The starting design is an antibody Fv modelled against large ribosomal subunit protein eL31 from an unclassified Candidatus Bathyarchaeota archaeon.

Target sequence: MSGEETSEERVITINLKRIWEYSGRVRAPKAVRFVREQAARHLKTNPENVKIDEELNRYIWSRGLKHPPRKVRVKAERTEEDMYVLKLAG

Starting design: VH: QVQLVQSGAEVKKPGASVKVSCKAFGYTITDSLIHWVRQAPGQGLEWVGWIDPSLDVTNYAQKFQGRVTMTRDTSISTAYMELSRLRSDDTAVYYCARSHLDTGGLDIWGQGTMVTVSS VL: DIQMTQSPSSVSASVGDRVTIACRASESIDKDLNWYQQRPGKAPQLLIYAASKLQSGVPSRFSGSGSGTDFTLTINSLQPEDFATYYCQQYYGWTWTFGGGTKLEIK

The predicted pose of the binder on its target:
């Protein structure tokens, strides 16, 4: 019974070109916020329903404030109706 | 007027935990990162970590990884830092500070919270 | 973590003097360096961000310079209120680090 409610996984590639075009000094936190927003659009849910996994956050920040990845692949695991956790897909 | 107001001084025994609060006034806490910085008596500043209150994500200094947890409650504009398994060398003033998203500078600081760890 | 080394650890000077404080990073941090002033018993205050840019409300006698690994804070014509401890701090890496501080004392 409980096994029929396993997480739905979707892999989404998010291009961070808009973040790299930002001339400010602090790109990484903007990048994480952008990843959440773009994933929410793909999943047709509210950004508040999308949580960022610790490994994904570390990856985006791994090269400091100014050098997020140019793109990131994430996997969205459904946890409840319209609720997701984003993890690094690789 | 923008300010950060912290909870009062704490006295703890080794092995205990402490949770310090930091309440934002005059701005929306989700518009900035909140950093925690400590200063042992007579010593320099040491970065503990930050939280992004909008995302509920954190970065911690390696030294504190596994012992520190930073959280927030956006409904009351408050950030928290909890430090566990306290040792005498955790005795310090703990500051919260916001970073300006355009400059990266810590432009507003709380008044500090003295945490004393003694047997 | 990126290590930040400040020198000297303390300096004695008179009102009206010019003082230079050095900060060195263990690896290149571009210009991602802040300077703070801390008076006794007070929280630190931001002076300089991005190595050389003056924070709003900070007197023009303060200036910062440097890029890469070597940075300086210069105070021209010291005033009585400038006797304090000064810290550099890098924000290039994913973890942030402070220098050890430089205490500026009245001679």
């Amino acid at each position: 019974m409980s096994g029929e409610e396993t997480s739905e996984e979707r892999v989404i590639t998010i291009n961070l070109k808009r973040i790299w075009e930002y001339s400010g000094r602090v790109r990484a936190p903007k990048a994480v916020r952008f990843v959440r927003e773009q994933a929410a659009r793909h999943l047709k849910t509210n950004p508040e329903n999308v949580k960022i996994d610790e490994e994904l956050n570390r990856y985006i920040w791994s090269r400091g404030l100014k050098h997020p990845p140019r793109k990131v692949r994430v996997k969205a695991e459904r946890t409840e109706e319209d609720m997701y956790v984003l993890k690094l897909a690789g | 007027q923008v300010q950060l107001v912290q909870s009062g001084a704490e006295v703890k025994k080794p092995g205990a935990s402490v949770k310090v609060s930091c309440k934002a006034f005059g701005y929306t806490i989700t518009d900035s990162l909140i950093h925690w910085v400590r200063q042992a008596p007579g010593q320099g500043l040491e970065w503990v970590g930050w939280i992004d209150p909008s995302l509920d994500v954190t970065n911690y200094a390696q030294k504190f990884q596994g012992r520190v947890t930073m959280t927030r409650d956006t409904s009351i504009s408050t950030a928290y830092m909890e430090l566990s398994r306290l040792r005498s060398d955790d005795t310090a003033v703990y500051y919260c500070a916001r970073s300006h998203l355009d400059t990266g500078g810590l432009d507003i600081w709380g008044q500090g919270t003295m945490v004393t760890v003694s047997s | 973590d990126i290590q930040m080394t400040q020198s000297p650890s303390s300096v004695s000077a008179s009102v009206g003097d010019r003082v230079t404080i050095a900060c060195r990073a263990s690896e290149s941090i571009d210009k991602d360096l802040n300077w703070y002033q801390q008076r006794p018993g007070k929280a630190p205050q931001l002076l300089i961000y991005a190595a050389s840019k003056l924070q709003s409300g900070v007197p023009s006698r303060f200036s910062g310079s440097g890029s890469g690994t070597d940075f300086t804070l210069t105070i021209n014509s010291l005033q009585p209120e400038d006797f304090a401890t000064y810290y550099c701090q890098q924000y290039y890496g994913w973890t942030w680090t402070f220098g050890g501080g430089t205490k500026l004392e009245i001679k």

All structures and changes in binding described here come from computational prediction, and none is measured experimentally. Binder residues are labelled heavy or light, and numbering runs sequentially along each chain, not by an antibody scheme.

The heavy chain meets the target helix that carries Arg33 and Arg36. Heavy Asp52 forms a salt bridge with Arg33, heavy Thr30 and Ser54 hydrogen-bond to Arg33 and Arg36 respectively, and heavy Leu55 lies against both. Target Trp61 is flanked by heavy Leu33, heavy Trp50 and light Trp94. In the target's loops, Leu65 rests against light Tyr91 and Trp96, Lys66 pairs with light Asp30 and Asp32, and Arg25 also pairs with light Asp32. Each trial makes one substitution in the parent, meaning the best design so far, and is compared with it.

## Trial 1: light D32Q

Light D32Q, in CDR-L1, is predicted to impair binding. The parent's aspartate forms salt bridges with target Arg25 and Lys66, which the longer, neutral glutamine cannot do. The variant has no reliably modelled position, so the effects of charge and shape cannot be separated.

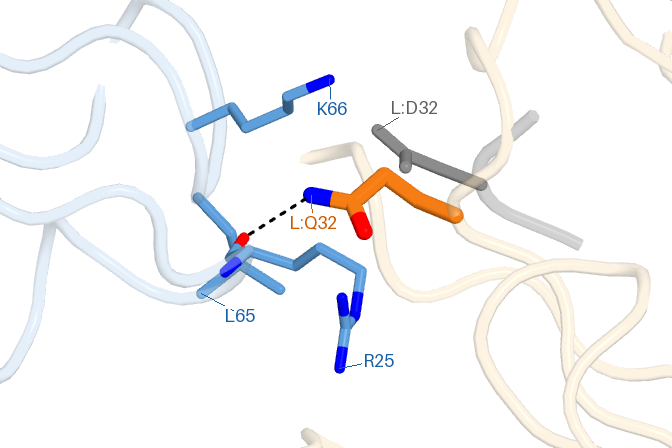
Light D32Q beside target Arg25, Leu65 and Lys66, with the old side chain in gray, the new one in orange and target residues in blue. Dashes in these pictures mark polar contacts in a single prediction; the text counts only contacts that most of the models share.

## Trial 2: heavy D102F

With heavy D102F, in CDR-H3, predicted affinity falls sharply. The aspartate hydrogen-bonds to target Tyr22, whereas phenylalanine offers a bulky ring with no polar group. Lost polarity or added bulk may be responsible, but the new contacts are too uncertain to tell.

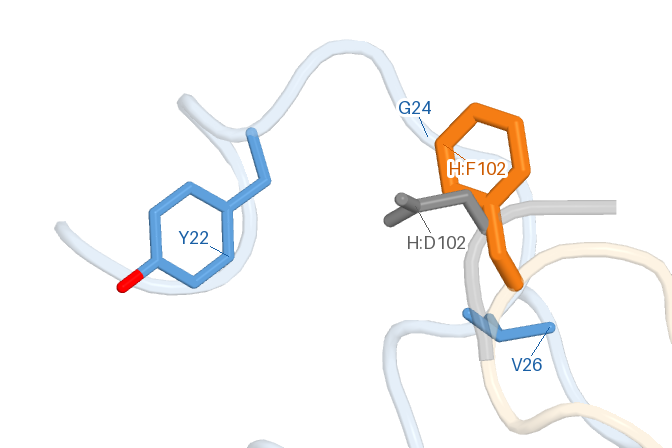
Heavy D102F with target Tyr22, Gly24 and Val26.

## Trial 3: heavy V57A

The CDR-H2 substitution heavy V57A is predicted to be harmful. Valine sits against target Ile52, in a strand, and Asn57, in a helix. Alanine is probably too short to cover this surface, although the variant's geometry is unresolved.

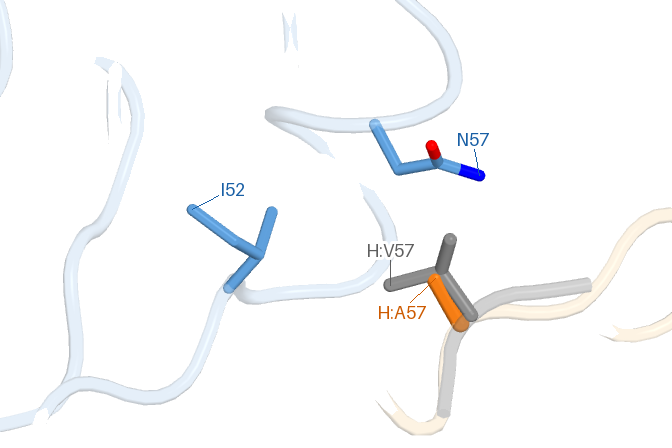
Heavy V57A near target Ile52 and Asn57.

## Trial 4: heavy L101F

Predicted affinity decreases greatly with heavy L101F. This CDR-H3 leucine rests on target Pro29, in a helix. No dependable arrangement emerges for the variant, but one reading is that a larger, flat ring fits poorly where the branched leucine sits.

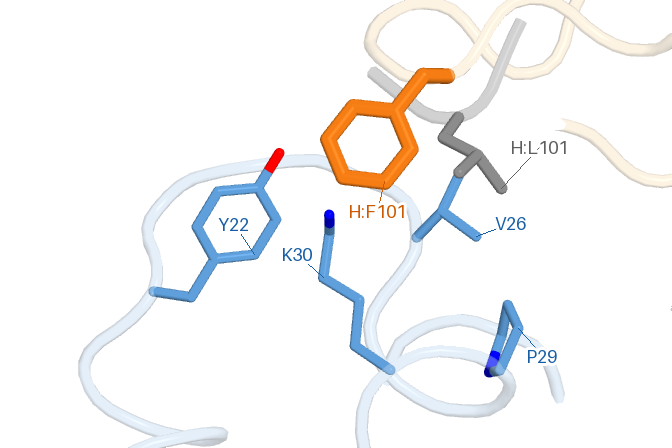
Heavy L101F, laid onto the parent's pose, with target Tyr22, Val26, Pro29 and Lys30.

## Trial 5: light W94L

Light W94L, in CDR-L3, is predicted to be harmless but brings no gain, so the parent stays. Tryptophan contacts target Arg58 and Trp61, while leucine reaches only Trp61. Light Asp32 also loses its salt bridge to target Arg25, and light Trp96 its contact with target Leu65. A smaller hydrophobic side chain against Trp61 appears sufficient.

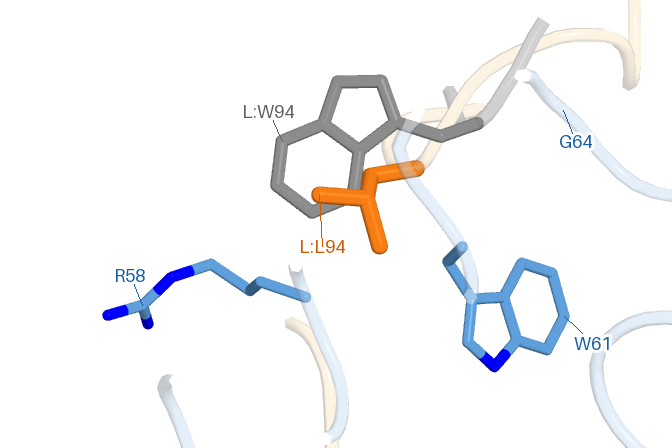
Light W94L with target Arg58, Trp61 and Gly64.

## Trial 6: heavy N59S

Heavy N59S, in CDR-H2, is predicted to impair binding. The asparagine has no persistent contact with the target, and the serine variant cannot be placed with confidence. The contacts therefore do not explain this result.

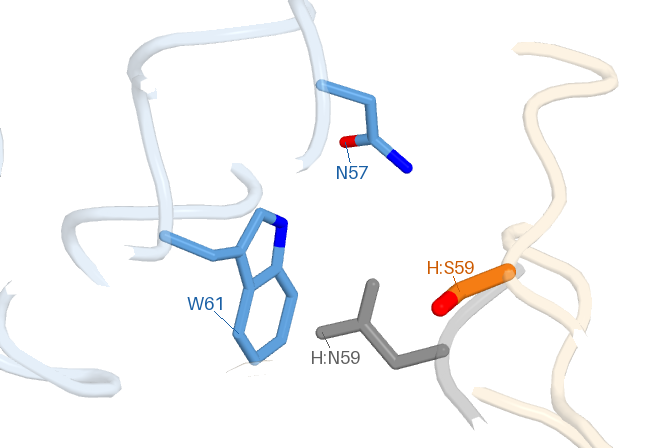
Heavy N59S near target Asn57 and Trp61.

## Trial 7: heavy S54D

Predicted affinity falls with heavy S54D, also in CDR-H2. The serine hydrogen-bonds to target Arg36, partly through backbone atoms. Aspartate could in principle pair with that arginine, but its placement is uncertain. The existing hydrogen bonds may depend on a small, neutral side chain.

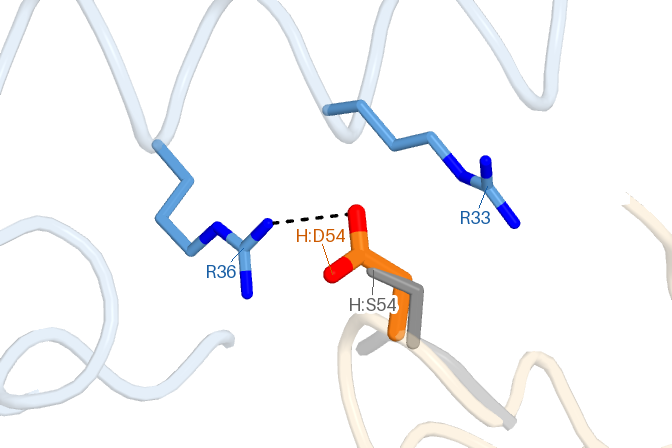
Heavy S54D beside target Arg33 and Arg36.

## Trial 8: heavy G104E

With heavy G104E, in CDR-H3, predicted affinity rises greatly, and the variant becomes the parent. Glycine only grazes target Val26, whereas glutamate lies along Arg27 and forms salt bridges with Arg27 and Lys66. Placing an acid between these basic loops plausibly accounts for the gain.

The Fv also shifts on the target. Heavy Leu101 gains contact with target Lys30, heavy Asp102 loses its hydrogen bond to target Tyr22, and light Asp30 and Asp32 give up salt bridges to target Lys66 and Arg25, respectively.

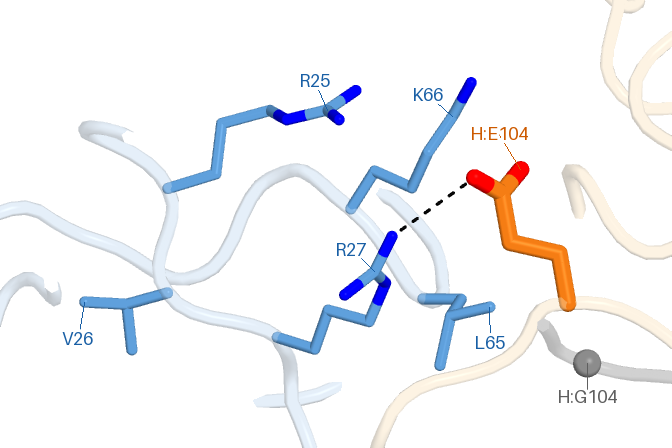
Heavy G104E among target Arg25, Val26, Arg27, Leu65 and Lys66.

## Trial 9: heavy S32E

Heavy S32E, in CDR-H1, is predicted to be very harmful. Like the serine, the glutamate makes only marginal contact with target Arg33, and no salt bridge forms. Heavy Glu104 meanwhile loses its pairing with target Lys66. The larger, unpaired acid may disturb the neighbouring binder loops.

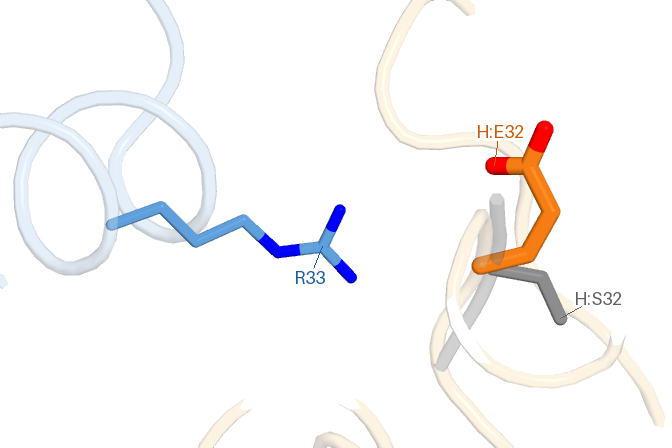
Heavy S32E near target Arg33.

## Trial 10: heavy D102W

Predicted affinity decreases with heavy D102W. In the current parent, the aspartate forms a salt bridge with target Lys30. Tryptophan instead leans on that lysine and makes a backbone hydrogen bond to target Arg25, which apparently does not compensate for the lost charge pair.

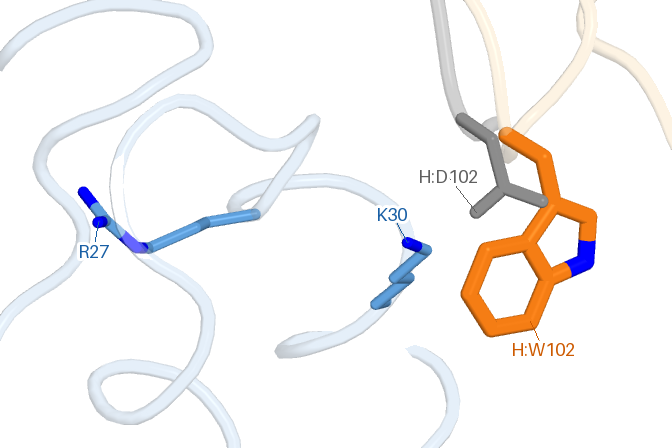
Heavy D102W with target Arg27 and Lys30.

## Trial 11: heavy D102T

Heavy D102T is predicted to impair binding. Threonine gives up the salt bridge to target Lys30 and merely brushes Val26, while heavy Glu104 loses its bridge to target Arg27. Since a small polar residue and both aromatics all fare worse, aspartate's carboxylate seems to matter beyond its size.

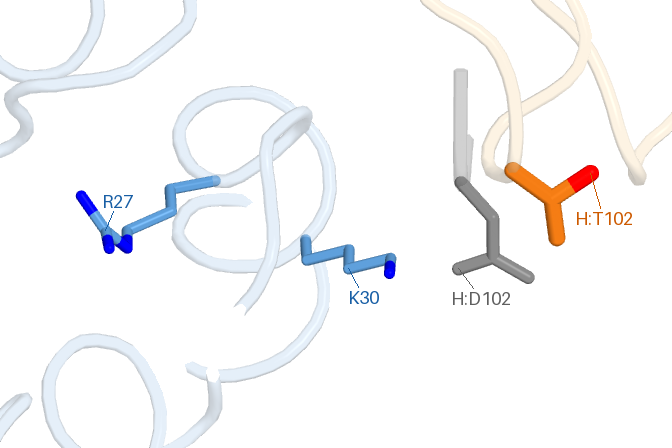
Heavy D102T beside target Arg27 and Lys30.

## Trial 12: light D32G

Light D32G is predicted to be harmful. The aspartate's salt bridge to target Lys66 disappears, and glycine makes no lasting contact in its place. Heavy Glu104 gains contact with target Arg25 but loses its bridge to Arg27. Removing the side chain may also loosen CDR-L1.

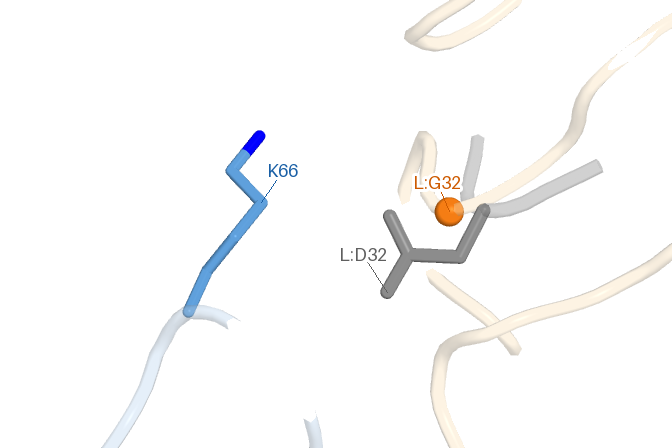
Light D32G near target Lys66.

## Trial 13: light D32S

Predicted affinity is essentially unchanged by light D32S, and the parent is retained. Serine only skims target Lys66, and heavy Glu104 again loses its bridge to target Arg27, but the backbones of light Tyr92 and target Gly64 form a hydrogen bond that may compensate. Lost charge alone thus seems insufficient to explain the glutamine and glycine results. A short polar side chain may be what suits this position.

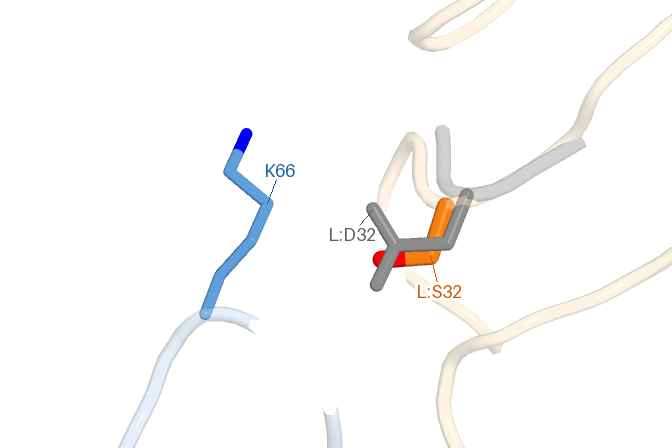
Light D32S beside target Lys66.

## Trial 14: heavy L55E

With heavy L55E, in CDR-H2, predicted affinity falls. Glutamate keeps the leucine's contacts with target Val32, Arg33 and Arg36 and adds a salt bridge to Arg36, while light Asp32 settles against target Lys66. However, heavy Ser54 loses its backbone hydrogen bond to Arg36. The valine and the nonpolar arginine stems probably favor a hydrophobic partner over a charged one.

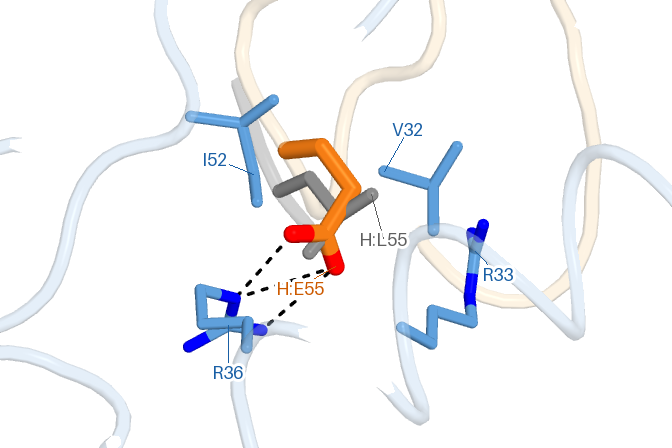
Heavy L55E with target Val32, Arg33, Arg36 and Ile52.

## Trial 15: heavy S32I

Heavy S32I is predicted to impair binding. Serine and isoleucine both scarcely reach target Arg33, so the contacts offer no explanation. Taken with the glutamate variant, the result suggests that this CDR-H1 position has little room for a larger side chain.

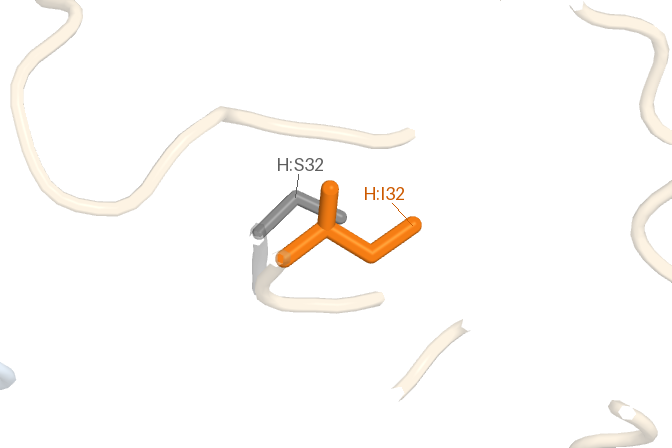
Heavy S32I, with no target residue close enough to be drawn.

## Trial 16: light K31D

Light K31D, in CDR-L1, is predicted to improve binding and is carried forward. The lysine has no stable target contact, whereas aspartate forms salt bridges with target Arg25 and Lys66. Light Asp32 regains its bridge to Arg25, and heavy Glu104 lies against and pairs with that arginine, giving up its bridges to target Arg27 and Lys66. The charge reversal likely replaces repulsion with attraction beside these basic loops.

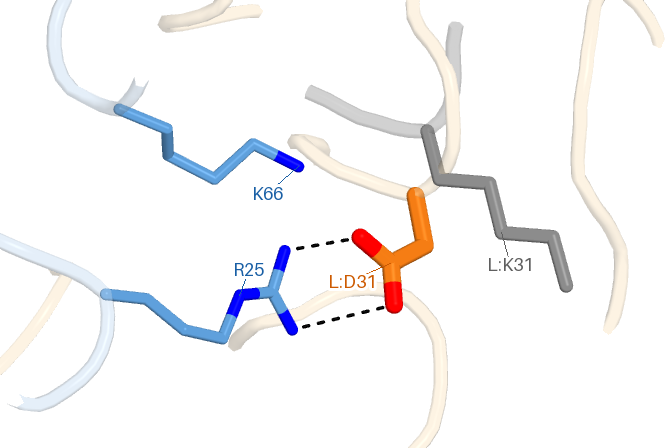
Light K31D with target Arg25 and Lys66.

## Trial 17: heavy S99L

Predicted affinity increases with heavy S99L, in CDR-H3, and the substitution is kept. Serine makes no consistent target contact, and leucine only just reaches target Leu65, but heavy Leu33 gains contact with target Pro29. The benefit may be indirect, with leucine filling space between the binder's loops.

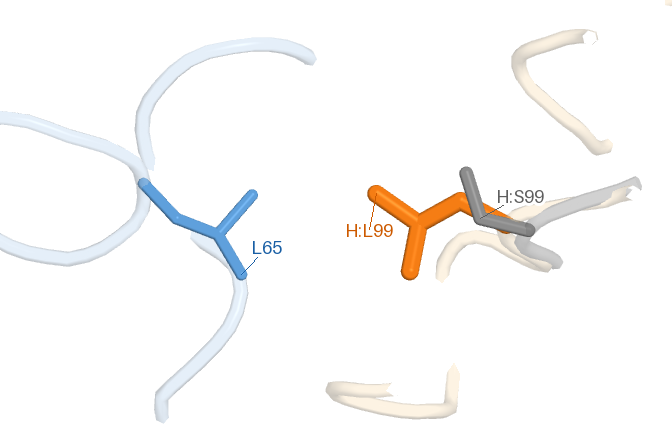
Heavy S99L near target Leu65.

## The final design

The best design of the series carries heavy G104E, light K31D and heavy S99L. Its predicted affinity is far higher than that of the starting design, and its interface is modelled with confidence.

Final sequence: VH: QVQLVQSGAEVKKPGASVKVSCKAFGYTITDSLIHWVRQAPGQGLEWVGWIDPSLDVTNYAQKFQGRVTMTRDTSISTAYMELSRLRSDDTAVYYCARLHLDTEGLDIWGQGTMVTVSS VL: DIQMTQSPSSVSASVGDRVTIACRASESIDDDLNWYQQRPGKAPQLLIYAASKLQSGVPSRFSGSGSGTDFTLTINSLQPEDFATYYCQQYYGWTWTFGGGTKLEIK

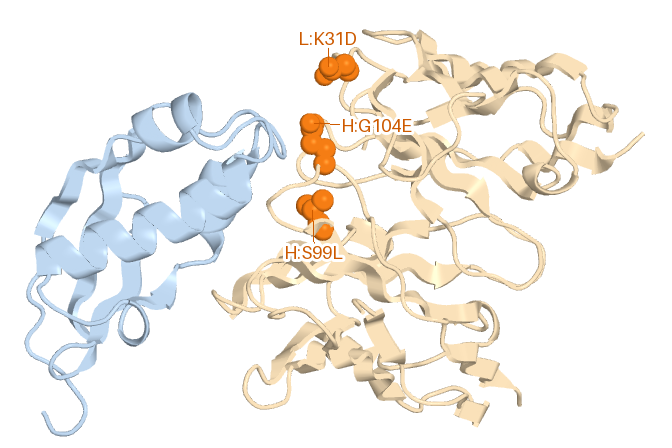
The whole final complex, with the target in pale blue, the binder in pale orange and side chains that differ from the start as orange spheres.

## What this target wants from a binder

The predictions favor acidic side chains facing the target's basic loops. In the final model, heavy Glu104 pairs with target Arg25, light Asp32 with target Lys66, and light Asp31 with both. Serine is tolerated at light 32, unlike glutamine or glycine. Aspartate is also preferred at heavy 102 in the parents tested, although it shows no steady contact in the final model. Light Lys53 leaves a like charge near target Arg25, and no trial tests its replacement.

Along the helices, the predictions favor closely fitting hydrophobic residues: heavy Leu101 on target Pro29, Lys30 and Arg33, heavy Leu55 on target Val32, Arg33 and Arg36, and heavy Val57 on target Asn57 and the nearby strand residue Ile52. Target Trp61 is covered by heavy Leu33, heavy Trp50 and light Trp94, the last of which can be leucine. Light Tyr91 covers target Leu65, with leucine preferred to serine nearby at heavy 99. Heavy Thr30, Asp52 and Ser54 supply the polar contacts to target Arg33 and Arg36.

The predictions disfavor adding an acid simply because an arginine is close, as at heavy 32, 54 and 55. They also argue against aromatic bulk at heavy 101 and 102, enlarging heavy Ser32, and shortening heavy Val57 or Asn59.